# Mutating a minibinder against a phosphotyrosine protein phosphatase

The target is a phosphotyrosine protein phosphatase I domain-containing protein from Acidobacteriota.

Target sequence: MRRKAPKKTKVLFVCIGNSCRSPMAEALARHLAADVIEASSAGTAALGMIAKLTAAALAERGVRIDGQYSKQLQAQDCAAADLIINMTGMPGKTLFDADQMKVEDWDVEDPYGSDLEVYQRIRDDIEERVGKLAKRLRQNHPAPREAE

Starting binder sequence: DDDDELEEEFQEFYREFKKHLFEFFRMIEEAKEKGDTDEDVTMKFEIMGFPITFSFNPADLLKYNYFKNQQKAFKKFREKLKQ

Structure prediction before any mutation:
Amino acid sequence: MRRKAPKKTKVLFVCIGNSCRSPMAEALARHLAADVIEASSAGTAALGMIAKLTAAALAERGVRIDGQYSKQLQAQDCAAADLIINMTGMPGKTLFDADQMKVEDWDVEDPYGSDLEVYQRIRDDIEERVGKLAKRLRQNHPAPREAE
Amino acid sequence: DDDDELEEEFQEFYREFKKHLFEFFRMIEEAKEKGDTDEDVTMKFEIMGFPITFSFNPADLLKYNYFKNQQKAFKKFREKLKQ
């Protein structure tokens, strides 16, 4: 068996509620970057549901959230991740053990309690950030040229 | 229907919860700047008559467990509103 798929980066998207930002990022990463990202999400204080407007904003892009649910962040989630994307608004170096974990801070507005227009703006913001992350990961782990 | 009526009131609760959470986190950052210390940091407050306690243990922060008690507070708040 010569061909082995490149190992995906396990990316854990974290916000506070796991109702809006991080489930949106998880869904967008699965849609746009499944070749390089194994996406999951959790919340530091999970609300227990994904907001209806999160699903609505994603549906406008043909992006599904099937099988996703609001989840409380646990220590084993952090330990299993190759990269943590922190959207909580709290500095990742304070929130996580930066010596043992790779953390990036994304300054993304919390849309919870807002109208659809806000959800659409943060969807577009997250989509752009996911695209840039995927591009960076593809460059660091380029497809095998020899196999062609 | 019950979820819809509770949603608006919970949104207000959550908004206030976040304000205190960011204040708490700033307290932790300030303690670290002062060359702090293995001591726990605690902040107690109320939202809509519901008592909340934030606590930070430096050892627990590394494994990300200190927010579990806040999820229980959310559940208790929602249950109180149904009564």

All structures and outcomes here were predicted by computer, and none has been tested experimentally.

## Mutant 1: F56->V, Y64->F, F74->I

On this prediction, F56->V, Y64->F and F74->I would make binding stronger than in the starting design. In a binder loop, Y64 had rested against the target's L95, whereas F64 settled among L73, A75, C78 and F96. Shedding the hydroxyl plausibly suited this nonpolar pocket, although the mutations were not tested separately. The binder's I74 kept the old contacts with target A45 and L47, and strand position 56 had no stable contact either way. This became the best design so far.

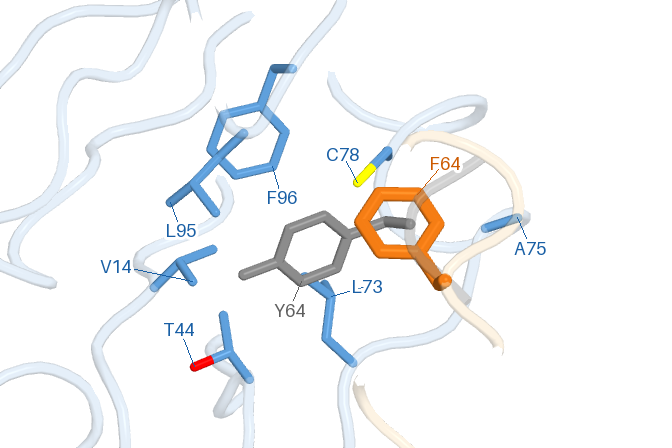
Y64->F near target L73, A75, C78, L95 and F96, with the old side chain gray, the new one orange and target residues blue. Only one of the repeated predictions is pictured each time, with dashes for its possible hydrogen bonds; only those that persist from model to model count as bonds in the text.

## Mutant 2: Y14->F, F22->P, K68->E

Carrying Y14->F, F22->P and K68->E, the binder was probably weaker than the best design so far. In its first helix, F14 still touched the target's I16, L47 and Y112 but had no hydroxyl to hydrogen-bond with the G17 backbone. P22 gave up the phenylalanine's contacts with target I16, T88, G89 and M90, and proline also tends to distort helices. Binder K68 had only grazed the target. The mutant was dropped.

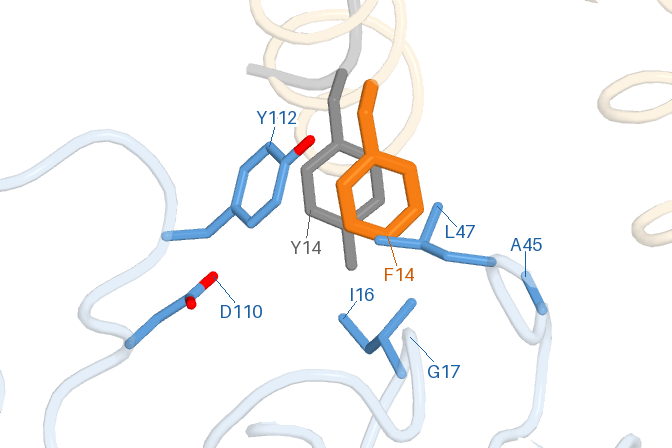
Y14->F beside target I16, G17, L47 and Y112.

## Mutant 3: F25->W, K63->D

Owing to F25->W and K63->D, the modelled complex strengthened greatly. In the binder's first helix, F25 had lain against the target's M90 and L95, and the larger tryptophan also reached T94. In the second helix, binder Q71 gained a hydrogen bond to the target's A46 backbone. Loop position 63 made no lasting contact as either residue, so W25 was the likelier contributor, though D63 could have acted indirectly. Both mutations were carried forward in the new best design so far.

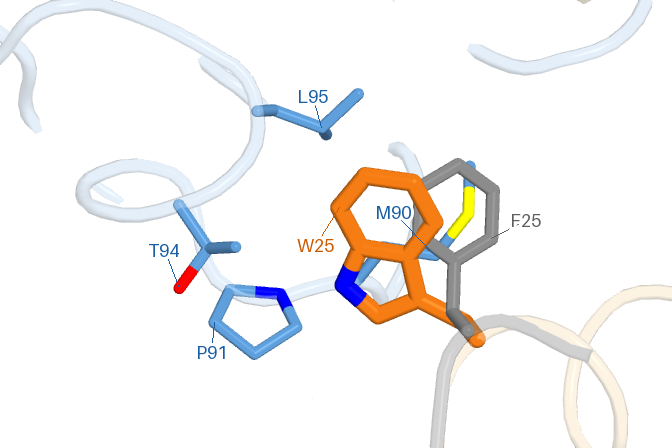
F25->W beside target M90, P91, T94 and L95.

## Mutant 4: Y14->F, Q70->W

Taken on its own, the pairing of Y14->F and Q70->W appeared to disfavor predicted binding. The binder again lost its hydrogen bond to the target's G17 backbone, along with one from its E7 to target Y112. In the second helix, W70 reached target T44, which Q70 had not steadily touched. That added contact apparently could not offset the missing polar ones, and neither mutation was kept.

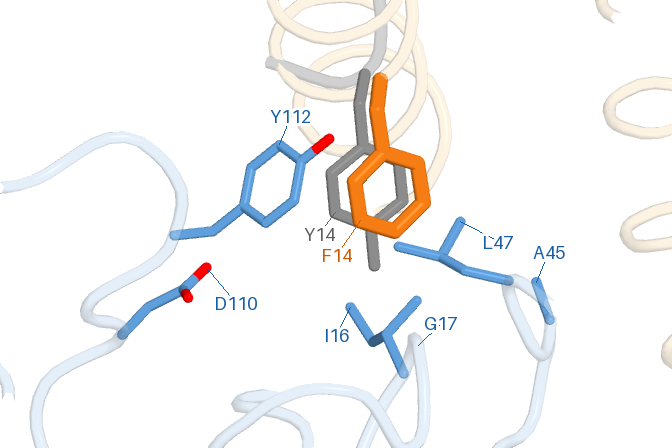
Y14->F among target I16, G17, A45, L47 and Y112.

## Mutant 5: W25->L, L62->A, R78->D

By this prediction, W25->L, L62->A and R78->D would make binding much weaker. The binder's L25 held the target's M90 and L95 but not T94. In the loop, A62 lost leucine's contacts with target F96 and D97. In the second helix, the short, acidic D78 did not replace arginine's hydrogen bond to the target's L47 backbone. Any of these losses could have mattered, and the mutant was set aside.

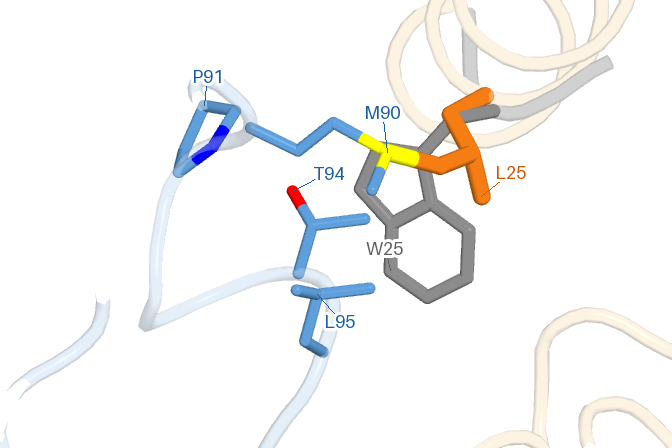
W25->L next to target M90, T94 and L95.

## Mutant 6: Y14->F, Q71->R

With Y14->F and Q71->R, the binder was probably far weaker than the best design so far. Its F14 lost both the bond to target G17 and the contact with I16. Binder Q71 had nestled against the target's A45 and Q72, hydrogen-bonding to Q72 and the A46 backbone, whereas R71 only skimmed this loop. The compact, neutral amide seemed a better fit than a long, charged side chain. Both mutations were discarded.

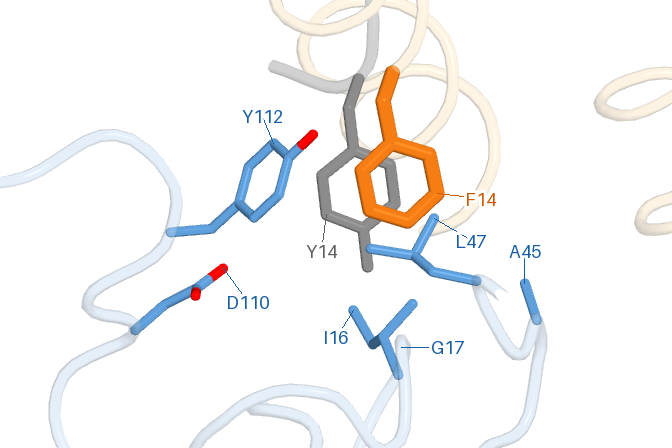
Y14->F with target I16, G17, L47 and Y112.

## Mutant 7: F22->P, Q71->R

With F22->P and Q71->R, the predicted complex weakened sharply. The binder's P22 abandoned the target's I16, G89 and M90. This time R71 did hydrogen-bond to the target's A46 backbone, but it lacked glutamine's bond to Q72 and its contact with A45. Arginine could evidently reproduce only part of that arrangement, though its cost could not be separated from proline's. The best design so far stood.

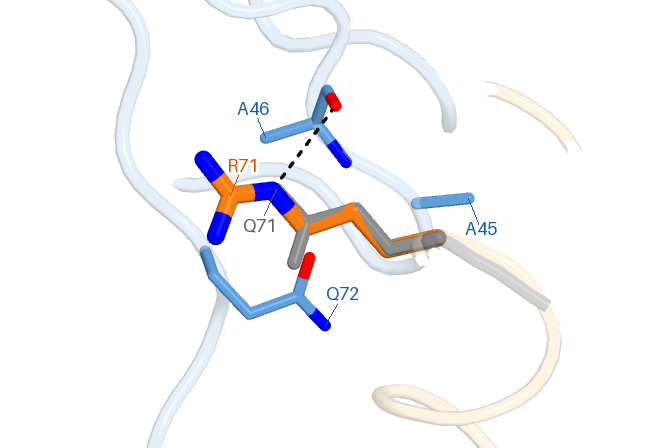
Q71->R beside target A45, A46 and Q72.

## Mutant 8: Y14->F, F22->K

As a pair, Y14->F and F22->K appeared to disfavor binding strongly in the model. The binder's F14 kept its nonpolar contacts without the bond to target G17. K22 merely brushed the target's T88, G89 and M90 and no longer met I16. A flexible, charged lysine was probably a poor substitute for a flat ring on this largely nonpolar surface. The mutant was not kept.

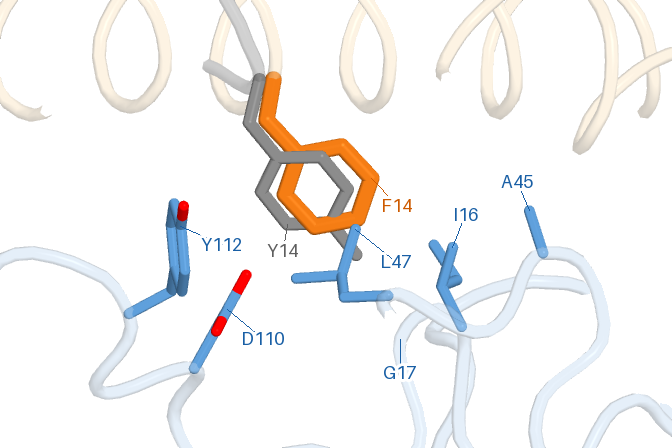
Y14->F near target I16, G17, D110 and Y112.

## Mutant 9: F22->V, L62->I, Q71->I

On this prediction, F22->V, L62->I and Q71->I would weaken binding greatly. The binder's V22 hardly reached the target's T88, G89 and M90, while I62 lost F96 and only grazed D97. Both remained hydrophobic, suggesting that reach and shape also mattered. Binder I71 still lay against target A45 and Q72, but its hydrocarbon side chain could form neither of glutamine's hydrogen bonds. None of these mutations was retained.

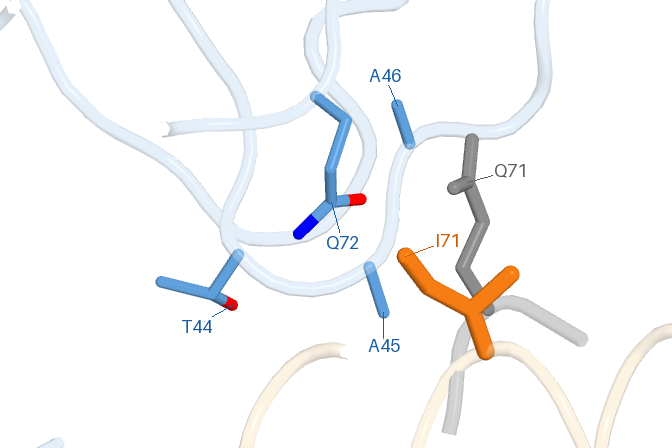
Q71->I against target A45, A46 and Q72.

## Mutant 10: F22->K, R78->V

Carrying F22->K and R78->V, the binder was probably much weaker than the best design so far. Its K22 found no stable partner where phenylalanine had covered the target's I16, G89 and M90. V78, with no side-chain donor, lost the hydrogen bond to the target's L47 backbone. Each binder helix thus appeared to lose a hold on the target, and the mutant was dropped.

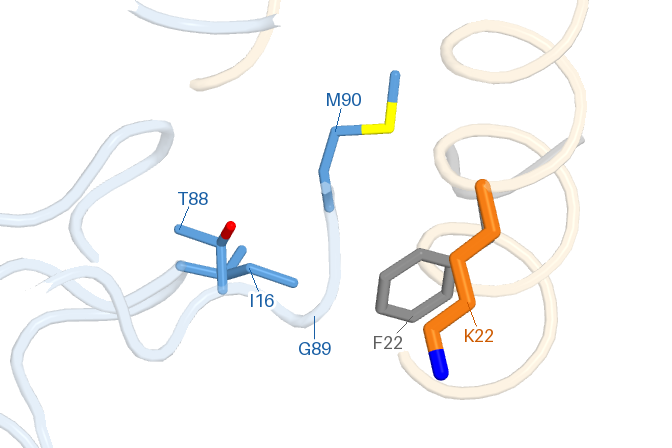
F22->K near target I16, T88, G89 and M90.

## Mutant 11: W25->Y, F64->H

Owing to W25->Y and F64->H, the computed complex weakened substantially. The binder's Y25 touched the target's M90 and L95 but missed T94. F64 had sat among target L73, Q74, A75, C78 and F96, whereas H64 made only glancing contact with A75. Both replacements were aromatic, but the smaller, more polar histidine probably suited its greasy pocket poorly. Neither went forward.

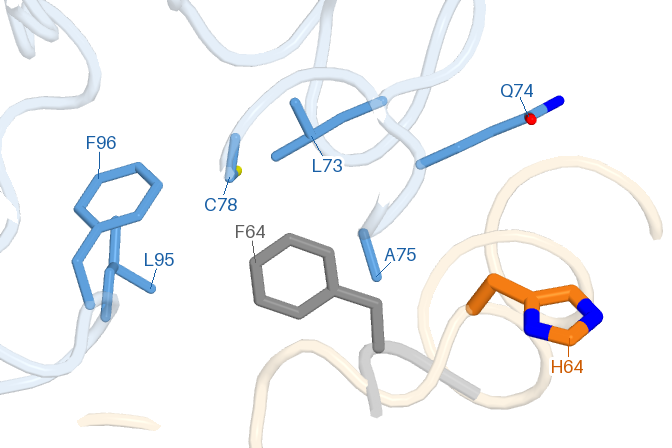
F64->H by target L73, Q74, A75, C78 and F96.

## Mutant 12: Y14->F, F64->M

Considered as a pair, Y14->F and F64->M appeared to disfavor predicted binding. The binder's F14 once more lacked the bond to target G17. M64 stayed against the target's L73, Q74 and A75 but lost C78 and F96. Methionine preserved more of these contacts than histidine had, consistent with a preference for nonpolar bulk, though the accompanying mutations differed. The best design so far was unchanged.

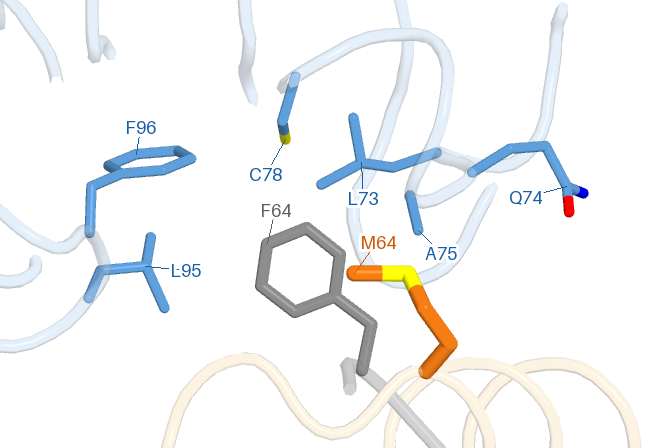
F64->M by target L73, Q74, A75, C78 and F96.

## Mutant 13: R15->Q, W25->T, L61->A

On this prediction, R15->Q, W25->T and L61->A would leave binding about the same. The binder's T25 lost the target's L95 but kept M90 and T94, and binder I28 also met T94. In the binder, A61 picked up target D97 as L62 lost it, while Q15 just grazed target Y112. Unlike leucine and tyrosine, threonine preserved position 25's contact with T94, so that contact may have mattered more than size, unless the other mutations compensated. The mutant was not adopted.

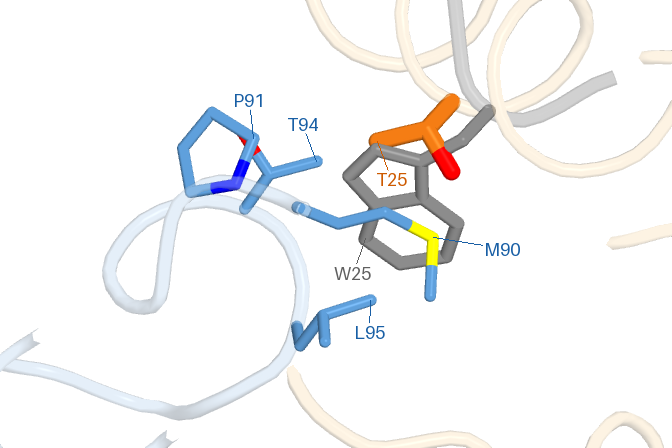
W25->T next to target M90, T94 and L95.

## Mutant 14: Y14->L, R15->W

With Y14->L and R15->W, the binder was probably far weaker than the best design so far. Its L14 retained only the target's L47, giving up I16, Y112 and the bond to G17. Binder W15 gained a contact with target Y112, but E7 and F10 lost theirs. The binder's K18 also came near the target's R21, a potentially repulsive pairing. A neighboring ring apparently could not replace the tyrosine, and both mutations were discarded.

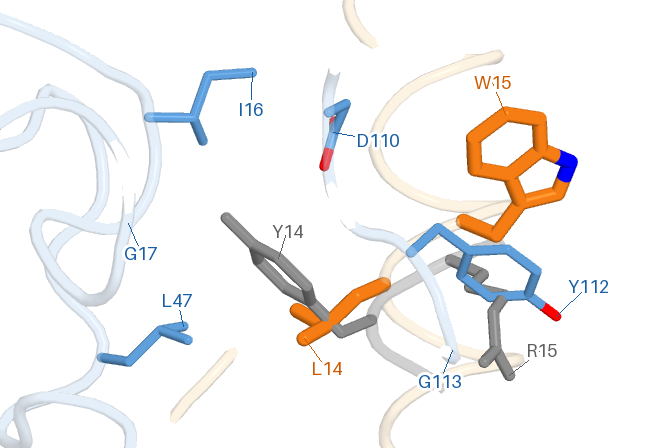
Y14->L and R15->W near target I16, G17, L47 and Y112.

## Mutant 15: Y14->W, F64->Q

With Y14->W and F64->Q, the modelled complex weakened markedly. The binder's W14 spread across the target's I16, G17, A45, L47 and Y112, yet made no hydrogen bond to G17. Binder Q64 touched only target Q74, leaving the pocket's nonpolar residues. Broader contact at position 14 did not rescue the pair, possibly because a polar amide served so poorly at 64. The mutant was set aside.

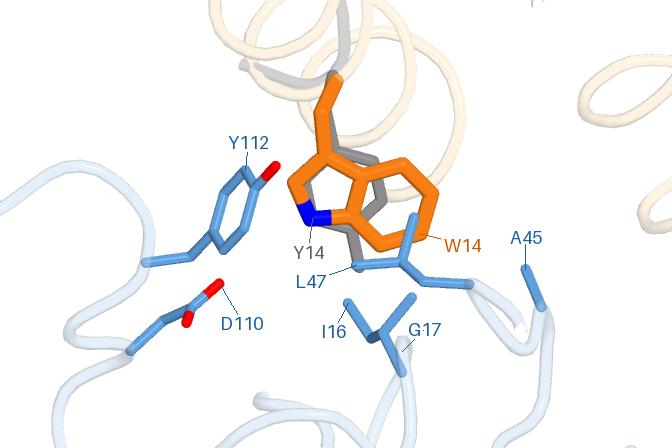
Y14->W among target I16, G17, A45, L47 and Y112.

## Mutant 16: F17->W, F22->G

Taken together, F17->W and F22->G appeared to disfavor binding heavily in the prediction. Position 17, in the binder's first helix, had no consistent target contact with either ring. G22 had no side chain to cover the target's I16, G89 and M90, and binder Y14 and K18 also lost I16. Glycine's flexibility may have loosened the helix as well. Neither mutation was kept.

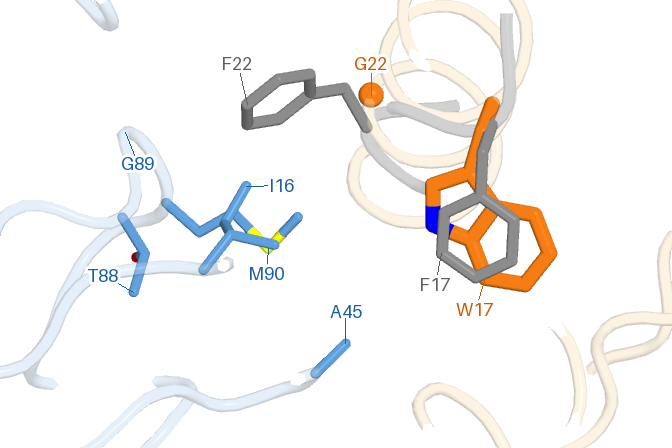
F22->G and F17->W with target I16, A45, G89 and M90.

## Mutant 17: F22->K, I74->V

By this prediction, F22->K and I74->V would make binding much weaker. The binder's K22 again failed to engage the target's I16, G89 and M90. In the second helix, I74 had leaned on target L47, which the shorter valine scarcely reached. Both mutations thinned the nonpolar packing, a likely reason for the decline, and the mutant was dropped.

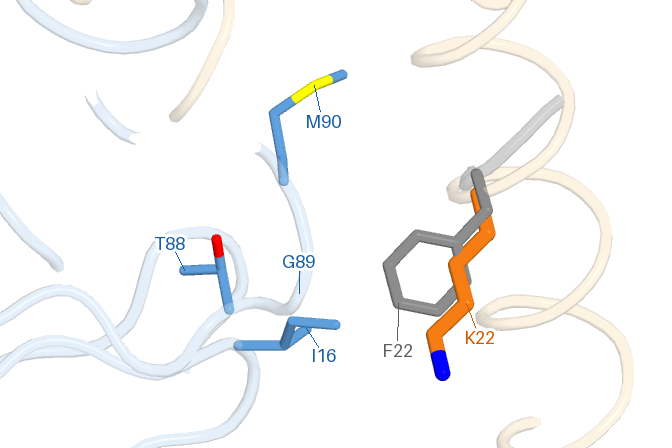
F22->K beside target I16, G89 and M90.

## Mutant 18: F10->W, K32->M, Y66->F

Carrying F10->W, K32->M and Y66->F, the binder was probably far weaker than the best design so far. In its first helix, W10 kept the target's L47 and Y112 and added a hydrogen bond to Y112. Binder positions 32 and 66 lost only faint contacts with target T94 and L95, respectively, and binder F64 lost target F96. These small shifts did not explain so large a decline. The mutations were not retained.

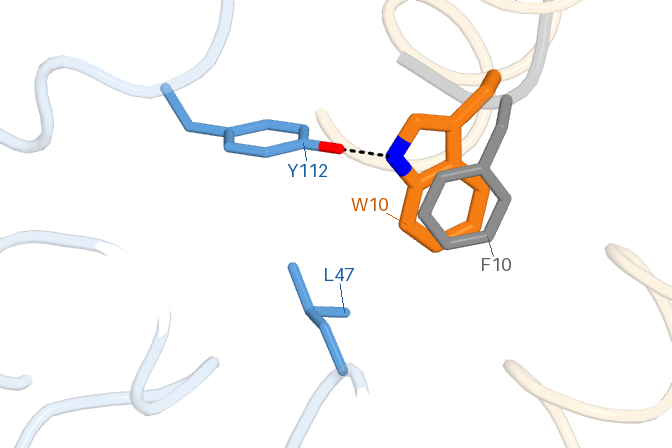
F10->W beside target L47 and Y112.

## The final design

Mutant 3 was the best overall, carrying F25->W, F56->V, K63->D, Y64->F and F74->I. It was predicted to bind far better than the starting design, with a confidently modelled interface.

Final binder sequence: DDDDELEEEFQEFYREFKKHLFEFWRMIEEAKEKGDTDEDVTMKFEIMGFPITFSVNPADLLDFNYFKNQQKAIKKFREKLKQ

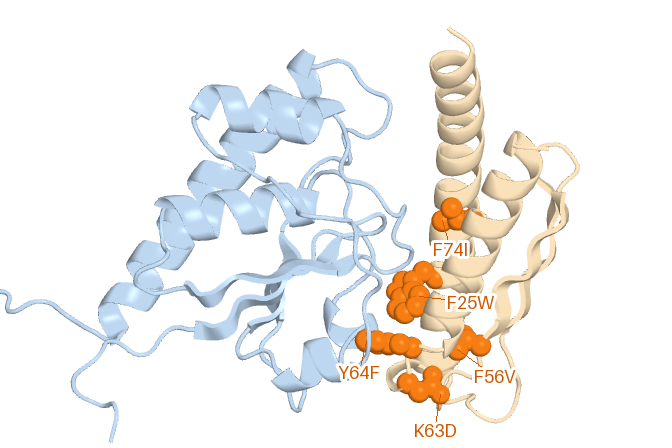
The final complex, with the target pale blue, the binder pale orange and side chains that differ from the start as orange spheres.

## What the target wants from a binder

Because mutations came in groups, each preference is an inference. In the binder's first helix, the predictions favored tyrosine at 14, with its ring against target I16, L47 and Y112 and a hydrogen bond to the G17 backbone. They favored phenylalanine at 22, over target I16, G89 and M90, and a side chain at 25 that met both M90 and T94. Tryptophan did so in the best design, though threonine was tolerated alongside other mutations. Binder F10 and L21 added packing, while E7, K18 and E29 made polar links to target Y112, D110 and T94, respectively.

In the binder's loop, the predictions favored leucine at 62, against target F96 and D97, and phenylalanine at 64, in the pocket formed by target L73, A75, C78 and F96. In the second helix, where F67 and I74 supplied nonpolar contacts, they favored glutamine at 71 for bonds to target A46 and Q72, and arginine at 78 for the L47 backbone.

The predictions argued against replacing the binder's Y14, putting small, charged or helix-breaking residues at 22, placing polar residues at 64, or giving up the hydrogen bonds at 71 and 78. Larger side chains at 10, 15, 17 and 70 appeared only in mutants predicted to bind more weakly, even when they added contacts.